# Reviewing a minibinder for an Aliikangiella Hpt domain

The target is an Hpt domain-containing protein from Aliikangiella, or possibly one domain of it. The binder is a 91-residue minibinder.

Target sequence: MSELLDEQVVNELKDIMGDDLGVLMETFITDSHDKINELESIIYGADNDAIRRLAHSLKGSSKNIGANQLADKCERLEHDARNEKLGDRQAYFDAICESFDLTKTGIEGLLQS

Starting binder: DKLLDILAEALNGGLDKEKSKRLKKLVAKAPLNFQLELLRFVKKKKKEYKENGPKKISKEEFEEMLIDAVIDKIINAFELSEPVAKEVMAQ

Structure prediction before any mutation:
Amino acid sequence: MSELLDEQVVNELKDIMGDDLGVLMETFITDSHDKINELESIIYGADNDAIRRLAHSLKGSSKNIGANQLADKCERLEHDARNEKLGDRQAYFDAICESFDLTKTGIEGLLQS
Amino acid sequence: DKLLDILAEALNGGLDKEKSKRLKKLVAKAPLNFQLELLRFVKKKKKEYKENGPKKISKEEFEEMLIDAVIDKIINAFELSEPVAKEVMAQ
């Protein structure tokens, strides 16, 4: 909940979603996991527009639940893919995976209290 | 999908079962961030109505306005003409 999840966004979601907060967060986790698997399959490929679209989608979802660090990692990947300036492909993927794992742990802690 | 079921239930007063199915199919094609924004919007408007709205308009009028607002958001998100969005909500 701390630094990984924006408290203002999370508090608004709690107020608005009530008992449905868990479904929202679980849907985010499942969707993000699927998108990260897809990213793994394409990150070394030549289709920069596919990479860009996937990063853009994950960025949007992350912002919606207050996962600002994950959104920032996705923004960097999206930006560099759009400009055809992808550098170390493994570095982009590892950063997103690490941030997602931290975000997921934060969500699980939020829902467990 | 449980998220779309929650959305459909939140709009249930304004939609019949067939229109609810069509809405869920259309929204399911959208990126997750749109689905999340739409659900937040619907729940926020319903909460605002319960707190302040019944004195101003009937529940039926509110539900109709909410459905119209949802359709408008879908039109904007898909760059669809209004007739196409209304056709999705019709049979």
């Amino acid at each position: 909940m701390s630094e990984l999840l924006d408290e203002q966004v999370v508090n608004e979601l709690k107020d608005i979603m009530g008992d449905d907060l868990g479904v929202l967060m679980e849907t985010f986790i499942t969707d993000s996991h699927d998108k990260i698997n897809e990213l793994e399959s394409i990150i070394y490929g030549a289709d920069n527009d596919a990479i860009r679209r996937l990063a853009h989608s994950l960025k949007g979802s992350s912002k919606n639940i207050g996962a600002n660090q994950l959104a920032d990692k996705c923004e960097r990947l999206e930006h560099d893919a759009r400009n055809e300036k992808l550098g170390d492909r493994q570095a982009y993927f590892d950063a997103i995976c690490e941030s997602f794992d931290l975000t997921k742990t934060g969500i699980e802690g939020l829902l467990q209290s | 999908d449980k998220l779309l079921d929650i959305l459909a239930e939140a709009l249930n007063g304004g939609l019949d079962k067939e229109k609810s199915k069509r809405l869920k199919k259309l929204v399911a094609k959208a990126p997750l961030n749109f689905q999340l924004e739409l659900l937040r919007f619907v729940k926020k408007k319903k909460k605002e109505y319960k707190e302040n709205g019944p004195k101003k308009i009937s529940k039926e009028e509110f539900e109709e306005m909410l459905i119209d607002a949802v359709i408008d958001k879908i039109i904007n998100a898909f760059e669809l003409s209004e007739p196409v969005a209304k056709e999705v909500m019709a049979q």

The target's site is helical, with hydrophobic residues (Leu13, Ile16, Met17, Val23, Leu24, Phe28), acidic ones (Glu12, Asp15, Asp20, Asp31), and Thr27, Gly60, Ser61 and Asn64. The binder meets it with helices 1 and 3.

All structures and binding outcomes here are computer predictions, not measurements. Each variant is compared with the parent, the best design up to that point.

## E37F + K43E

Predicted binding is sharply reduced, and no reliable complex emerges. In the parent, Glu37 rests on target Asn64, while Lys43 touches target Met17 and forms a salt bridge with Asp20. Glutamate at 43 would turn that attraction into repulsion, a plausible cause, although the two mutations are not separated.

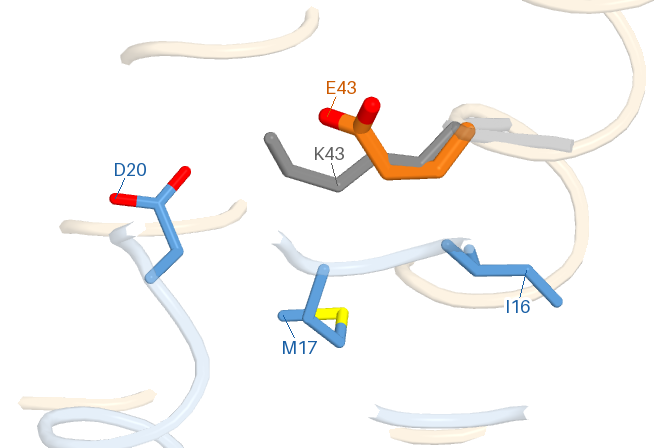
K43E on the parent's pose near target Ile16, Met17 and Asp20, with the old side chain gray, the new one orange and target residues blue. Dashes in these pictures mark polar contacts in a single prediction; a bond that most other predictions lack is treated as absent in the text.

## L39I + K43E

This variant falls far behind in the prediction, also without a dependable pose. The parent's Leu39 lies against target Met17, and isoleucine keeps its hydrophobic character. Suspicion therefore falls on the recurring K43E.

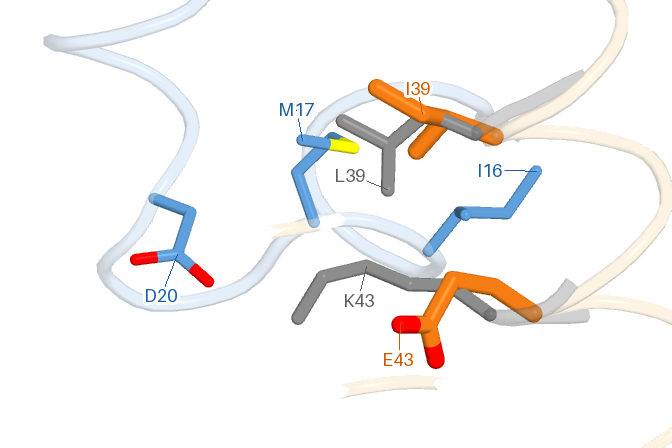
K43E and L39I with target Ile16, Met17 and Asp20.

## N33V + L39K

The predicted effect is strongly negative, and the binder cannot be placed with confidence. Valine puts a branched side chain where Asn33 meets target Gly60, and lysine puts a charge where Leu39 meets target Met17. Either could disrupt packing.

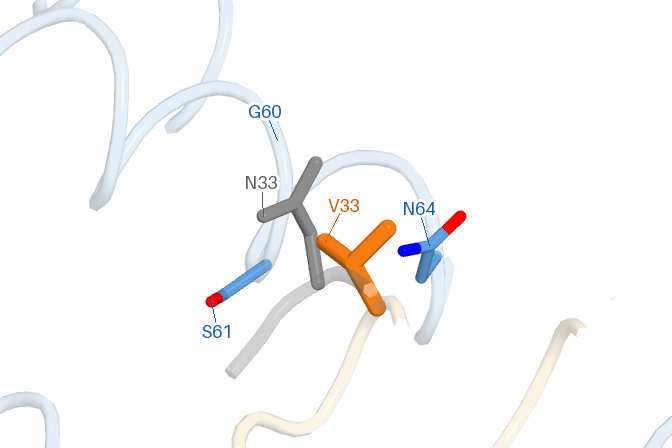
N33V with target Gly60, Ser61 and Asn64.

## L15M + N33S

Predicted binding is improved, and this becomes the parent. Ser33 keeps the contact with target Gly60 and adds a backbone hydrogen bond to Asn64, while binder Arg40 gains contact with target Ile16. Binder position 15, in a loop, makes no lasting contact before or after, though an indirect contribution remains possible.

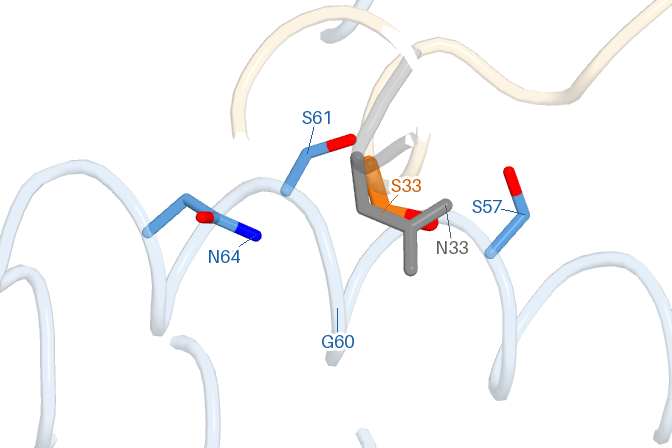
N33S with target Ser57, Gly60, Ser61 and Asn64.

## L3M + E37Y

The variant ranks worse. Binder Leu3 touches target Leu24 and Thr27, whereas methionine retains only Thr27. Tyr37 grazes target Asn64, as glutamate does, so the lost hydrophobic contact is the likelier explanation.

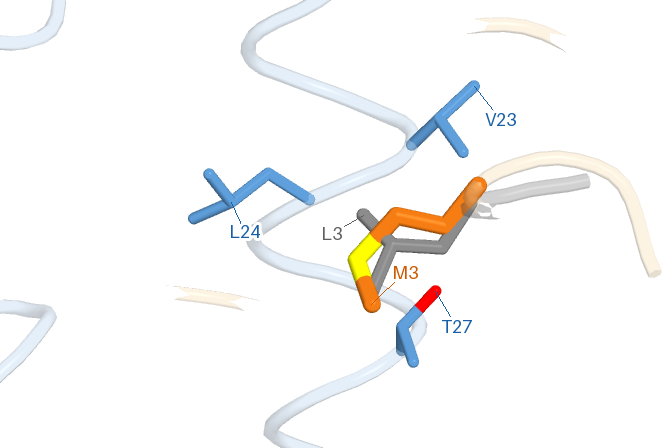
L3M with target Val23, Leu24 and Thr27.

## L39F + R40Q

This pair is inferior by the score. Gln40 keeps target Leu13 and one hydrogen bond to Asn64 and gains Met17, but gives up arginine's Glu12 salt bridge, Ile16 contact and bond to the Asn64 backbone. Phe39 extends from target Met17 to Asp20, and binder Leu3 loses target Leu24. Several losses could be adding up.

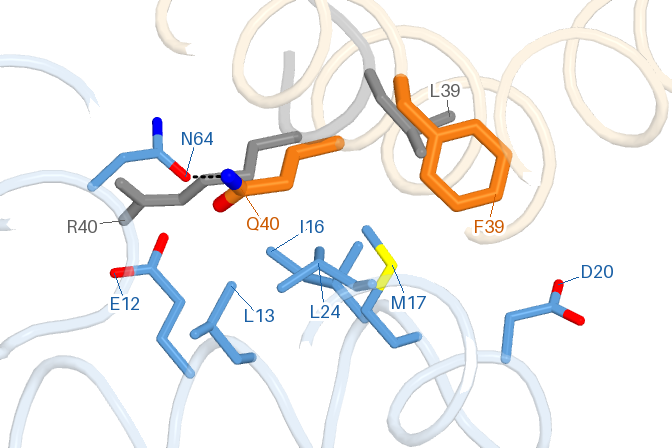
R40Q and L39F with target Glu12, Leu13, Ile16, Met17, Asp20 and Asn64.

## L39V + K43A

The variant comes out ahead in the prediction, and both mutations are kept. Val39 still touches target Met17. Ala43 retains target Ile16 but loses Met17 and the Asp20 salt bridge, and binder Arg40 loses Ile16. These contacts do not explain the gain, but the bridge is evidently dispensable, suggesting that K43E's problem is the added negative charge.

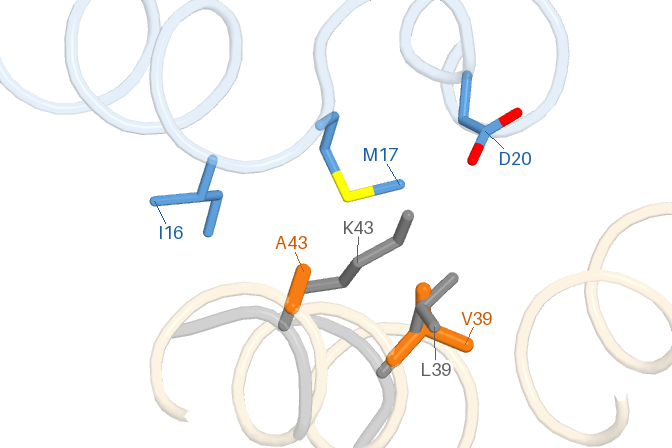
K43A and L39V with target Ile16, Met17 and Asp20.

## K2R + L36F

Predicted binding is greatly reduced. Binder Arg2 firms up a faint contact with target Val23 and forms a salt bridge with Glu26. Phe36 keeps target Leu24 and Asn64 and trades Ser61 for Thr27 and Phe28, but binder Leu3 loses both Leu24 and Thr27. The larger ring may crowd helix 1 away.

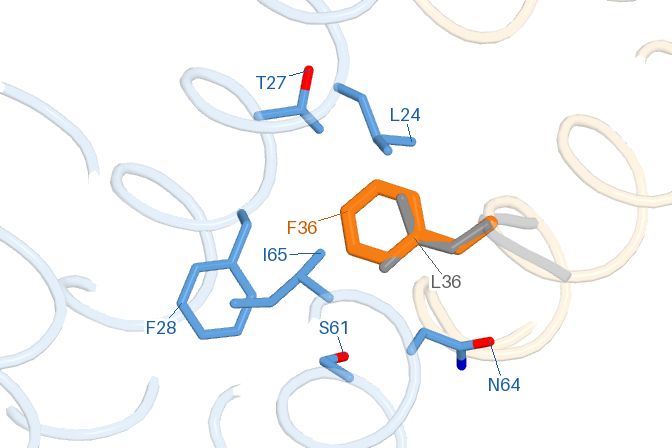
L36F with target Leu24, Thr27, Phe28, Ser61 and Asn64.

## S33V + K47E

The variant ranks far worse, with no trustworthy pose. The parent's Lys47 touches target Ile16 and pairs with Asp15, which glutamate would repel. Valine again sits at 33, facing target Gly60, so either mutation could be responsible.

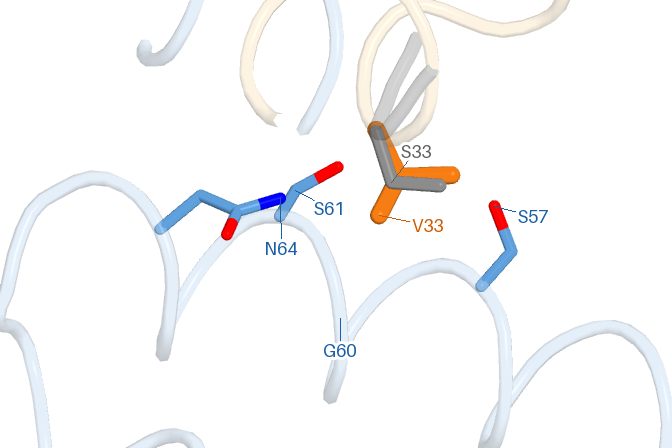
S33V with target Ser57, Gly60, Ser61 and Asn64.

## R40I + K44R

The predicted effect is positive, making this the new parent. Ile40 gives up the salt bridge to target Glu12 and both hydrogen bonds to Asn64, instead nestling against Leu13, Leu24 and Asn64. Arg44 preserves lysine's Glu12 bridge, though not its Ile16 contact. Hydrophobic packing may compensate at 40 while 44 satisfies the acid.

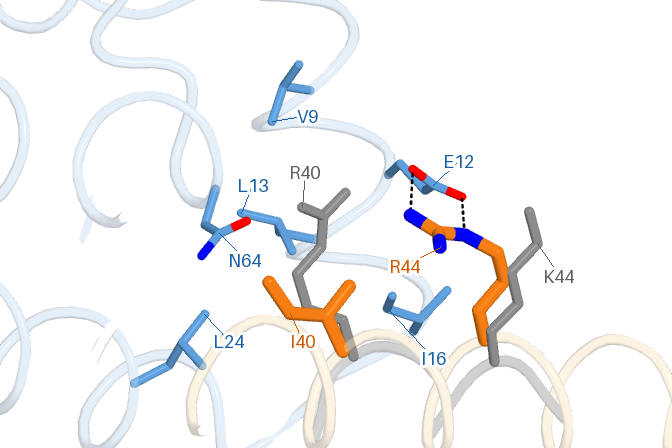
R40I and K44R with target Glu12, Leu13, Ile16, Leu24 and Asn64.

## L32P + E37Q

This variant comes out behind in the prediction. Pro32 keeps target Asp31 but loses Thr27, and Gln37 still only brushes target Asn64. Binder Ser33 loses its contacts, and Leu36 trades target Ser61 for Phe28. Proline may distort this end of helix 3, which a new contact between binder Lys2 and target Val23 does not offset.

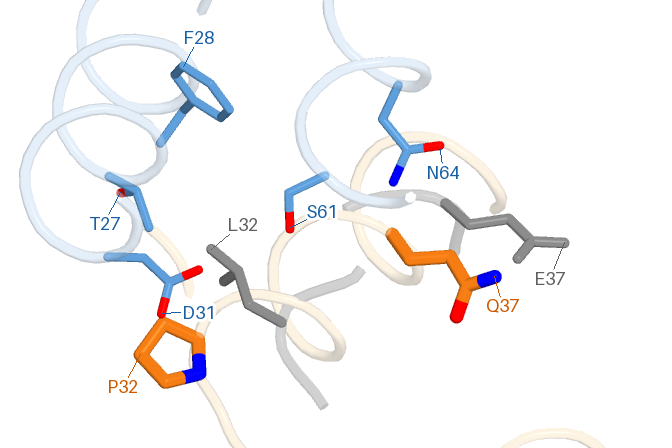
L32P and E37Q with target Thr27, Phe28, Asp31, Ser61 and Asn64.

## L3R + R44Q

Predicted binding is heavily reduced, leaving the pose uncertain. Arginine brings a charge to where Leu3 covers target Leu24 and Thr27, and glutamine cannot keep Arg44's salt bridge with target Glu12. Both losses could matter.

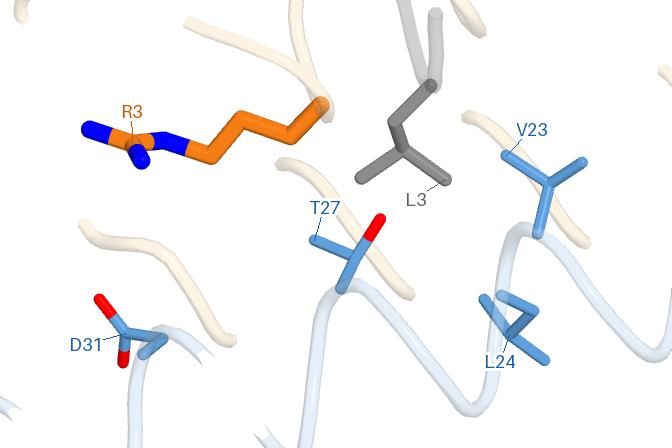
L3R with target Val23, Leu24, Thr27 and Asp31.

## S33N + E37H

Predicted binding is essentially unchanged, so the parent stays. Asn33 keeps target Gly60 and the backbone hydrogen bond to Asn64, and adds Ser61. His37, like glutamate, scarcely reaches target Asn64. The backbone bond therefore does not require serine.

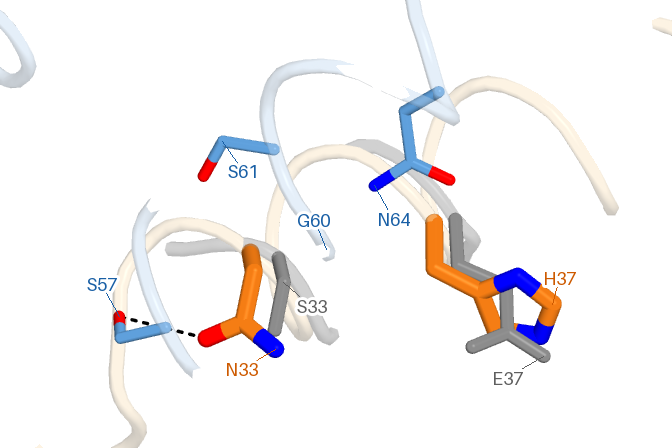
S33N and E37H with target Ser57, Gly60, Ser61 and Asn64.

## I6F + E37F

The pair ranks worse. Binder Ile6 touches target Asp20 and Val23, while phenylalanine swaps Val23 for Met17, perhaps fitting less well. Phe37 stays marginal at target Asn64. A pose survives with E37F here, further implicating K43E in the earlier pairing.

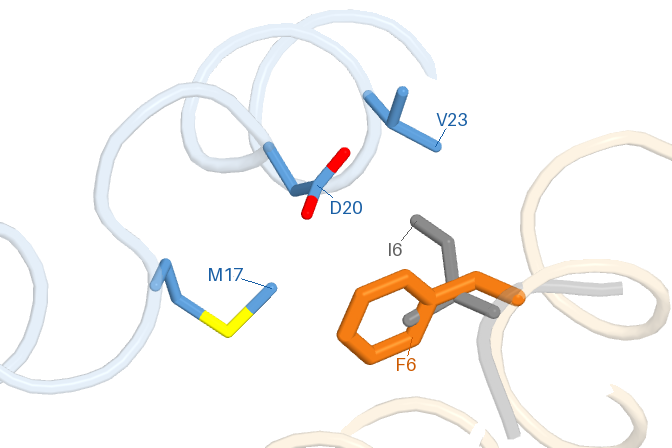
I6F with target Met17, Asp20 and Val23.

## K2I + S33T + L36K + K47G

This variant is far inferior by the score, and it docks differently. Binder position 2 moves from the edge of target Val23 to Glu12 and Leu13. Lys36 leaves target Leu24, Ser61 and Asn64 for Ile16 and Met17, hydrogen bonding to the Met17 backbone. Thr33 and Gly47 make no stable contacts. Charging the central leucine position may drive the shift, but four mutations leave that open.

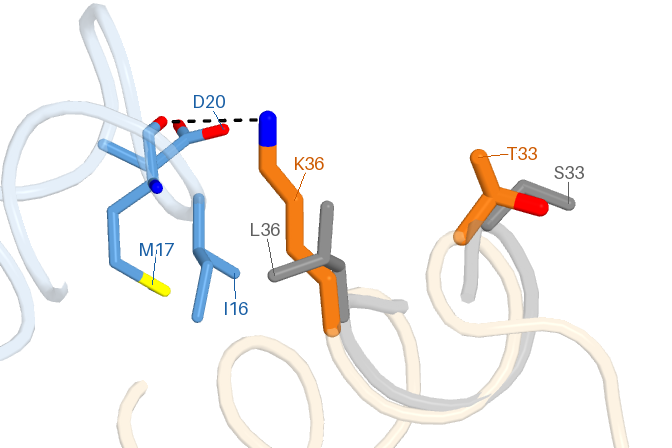
L36K and S33T with target Ile16, Met17 and Asp20, the parent laid onto the variant's pose.

## L32V + L36D + E37K + K47I

The predicted effect is severely negative, with no credible complex. Aspartate places a charge where Leu36 meets target Leu24, and Ile47 cannot form a salt bridge with target Asp15. These seem likelier causes than the shortening at 32 or the charge reversal at peripheral 37.

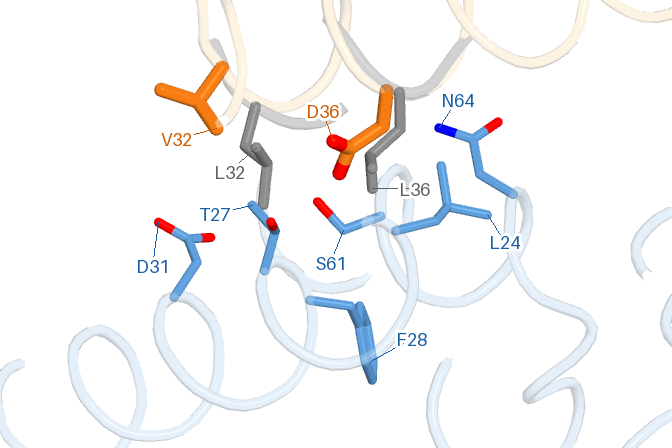
L36D and L32V on the parent's pose, with target Leu24, Thr27, Asp31, Ser61 and Asn64.

## A43L + K47R

Predicted binding is reduced. Leu43 adds target Met17 to Ile16, and Arg47 replaces the salt bridge to target Asp15 with a hydrogen bond to its backbone. Binder Leu3 loses target Leu24, and Ser33 exchanges target Gly60 and Asn64 for Ser57. Despite small gains elsewhere, the extra bulk may unseat the binder.

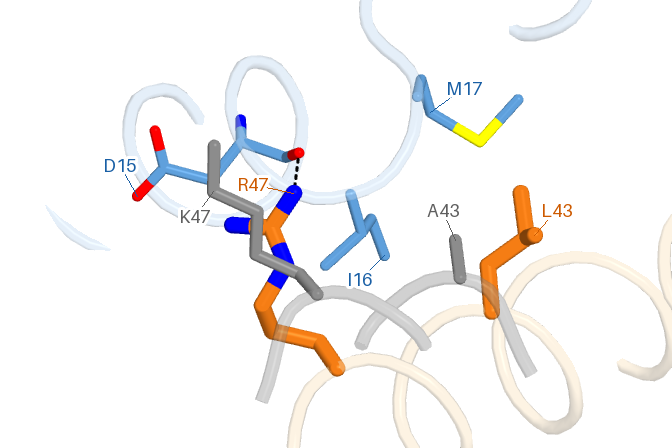
K47R and A43L with target Asp15, Ile16 and Met17.

## I6V + E18K + I40K + P83E

The variant is superior by the score, and all four mutations are kept. Lys40 retains target Leu13, trades Leu24 for Ile16 and restores both hydrogen bonds to Asn64. Val6 keeps target Asp20 and Val23, while binder positions 18 and 83 make no lasting contact. Binder Lys47 packs against target Asp15, and binder Glu51 no longer sits near that like charge. Lys40 is a plausible contributor, but is not tested alone.

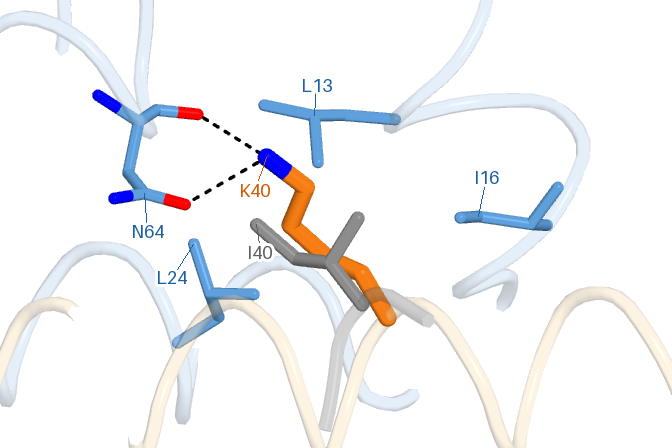
I40K with target Leu13, Ile16, Leu24 and Asn64.

## What the predictions favor

That last variant is the best overall, ranking far better than the start with a confidently modelled interface. Relative to the start, it carries I6V + L15M + E18K + N33S + L39V + R40K + K43A + K44R + P83E.

Final binder: DKLLDVLAEALNGGMDKKKSKRLKKLVAKAPLSFQLELVKFVARKKKEYKENGPKKISKEEFEEMLIDAVIDKIINAFELSEEVAKEVMAQ

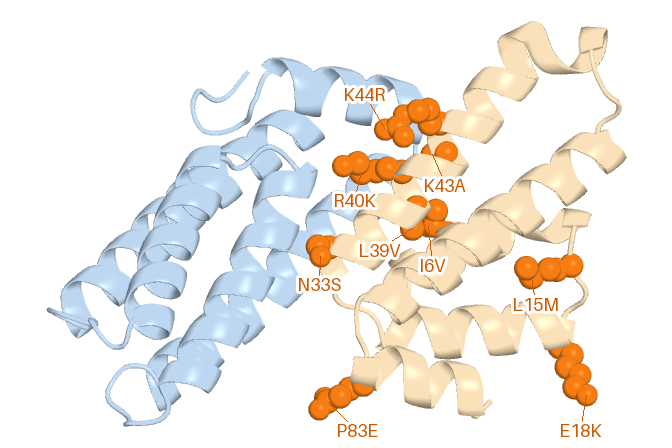
The final complex, with the target pale blue, the binder pale orange and side chains that differ from the start as orange spheres.

The predictions favor modest aliphatic side chains across the interface: binder Leu3 and Leu36 on target Leu24, Val6 on Val23, Leu32 beside Asp31, Val39 on Met17 and Ala43 on Ile16. Binder position 33 suits serine or asparagine against target Gly60. Position 40 accepts isoleucine, but the best design uses lysine, which combines packing with hydrogen bonds to target Asn64. Binder Arg44 and Lys47 complement target Glu12 and Asp15, while no replacement at binder position 37 shows a benefit.

Because mutations come in groups, the cautions are inferences. The predictions disfavor acids at binder positions 43 and 47, charges at 3, 36 and 39, phenylalanine at 6, 36 and 39, proline at 32, and valine or threonine at 33.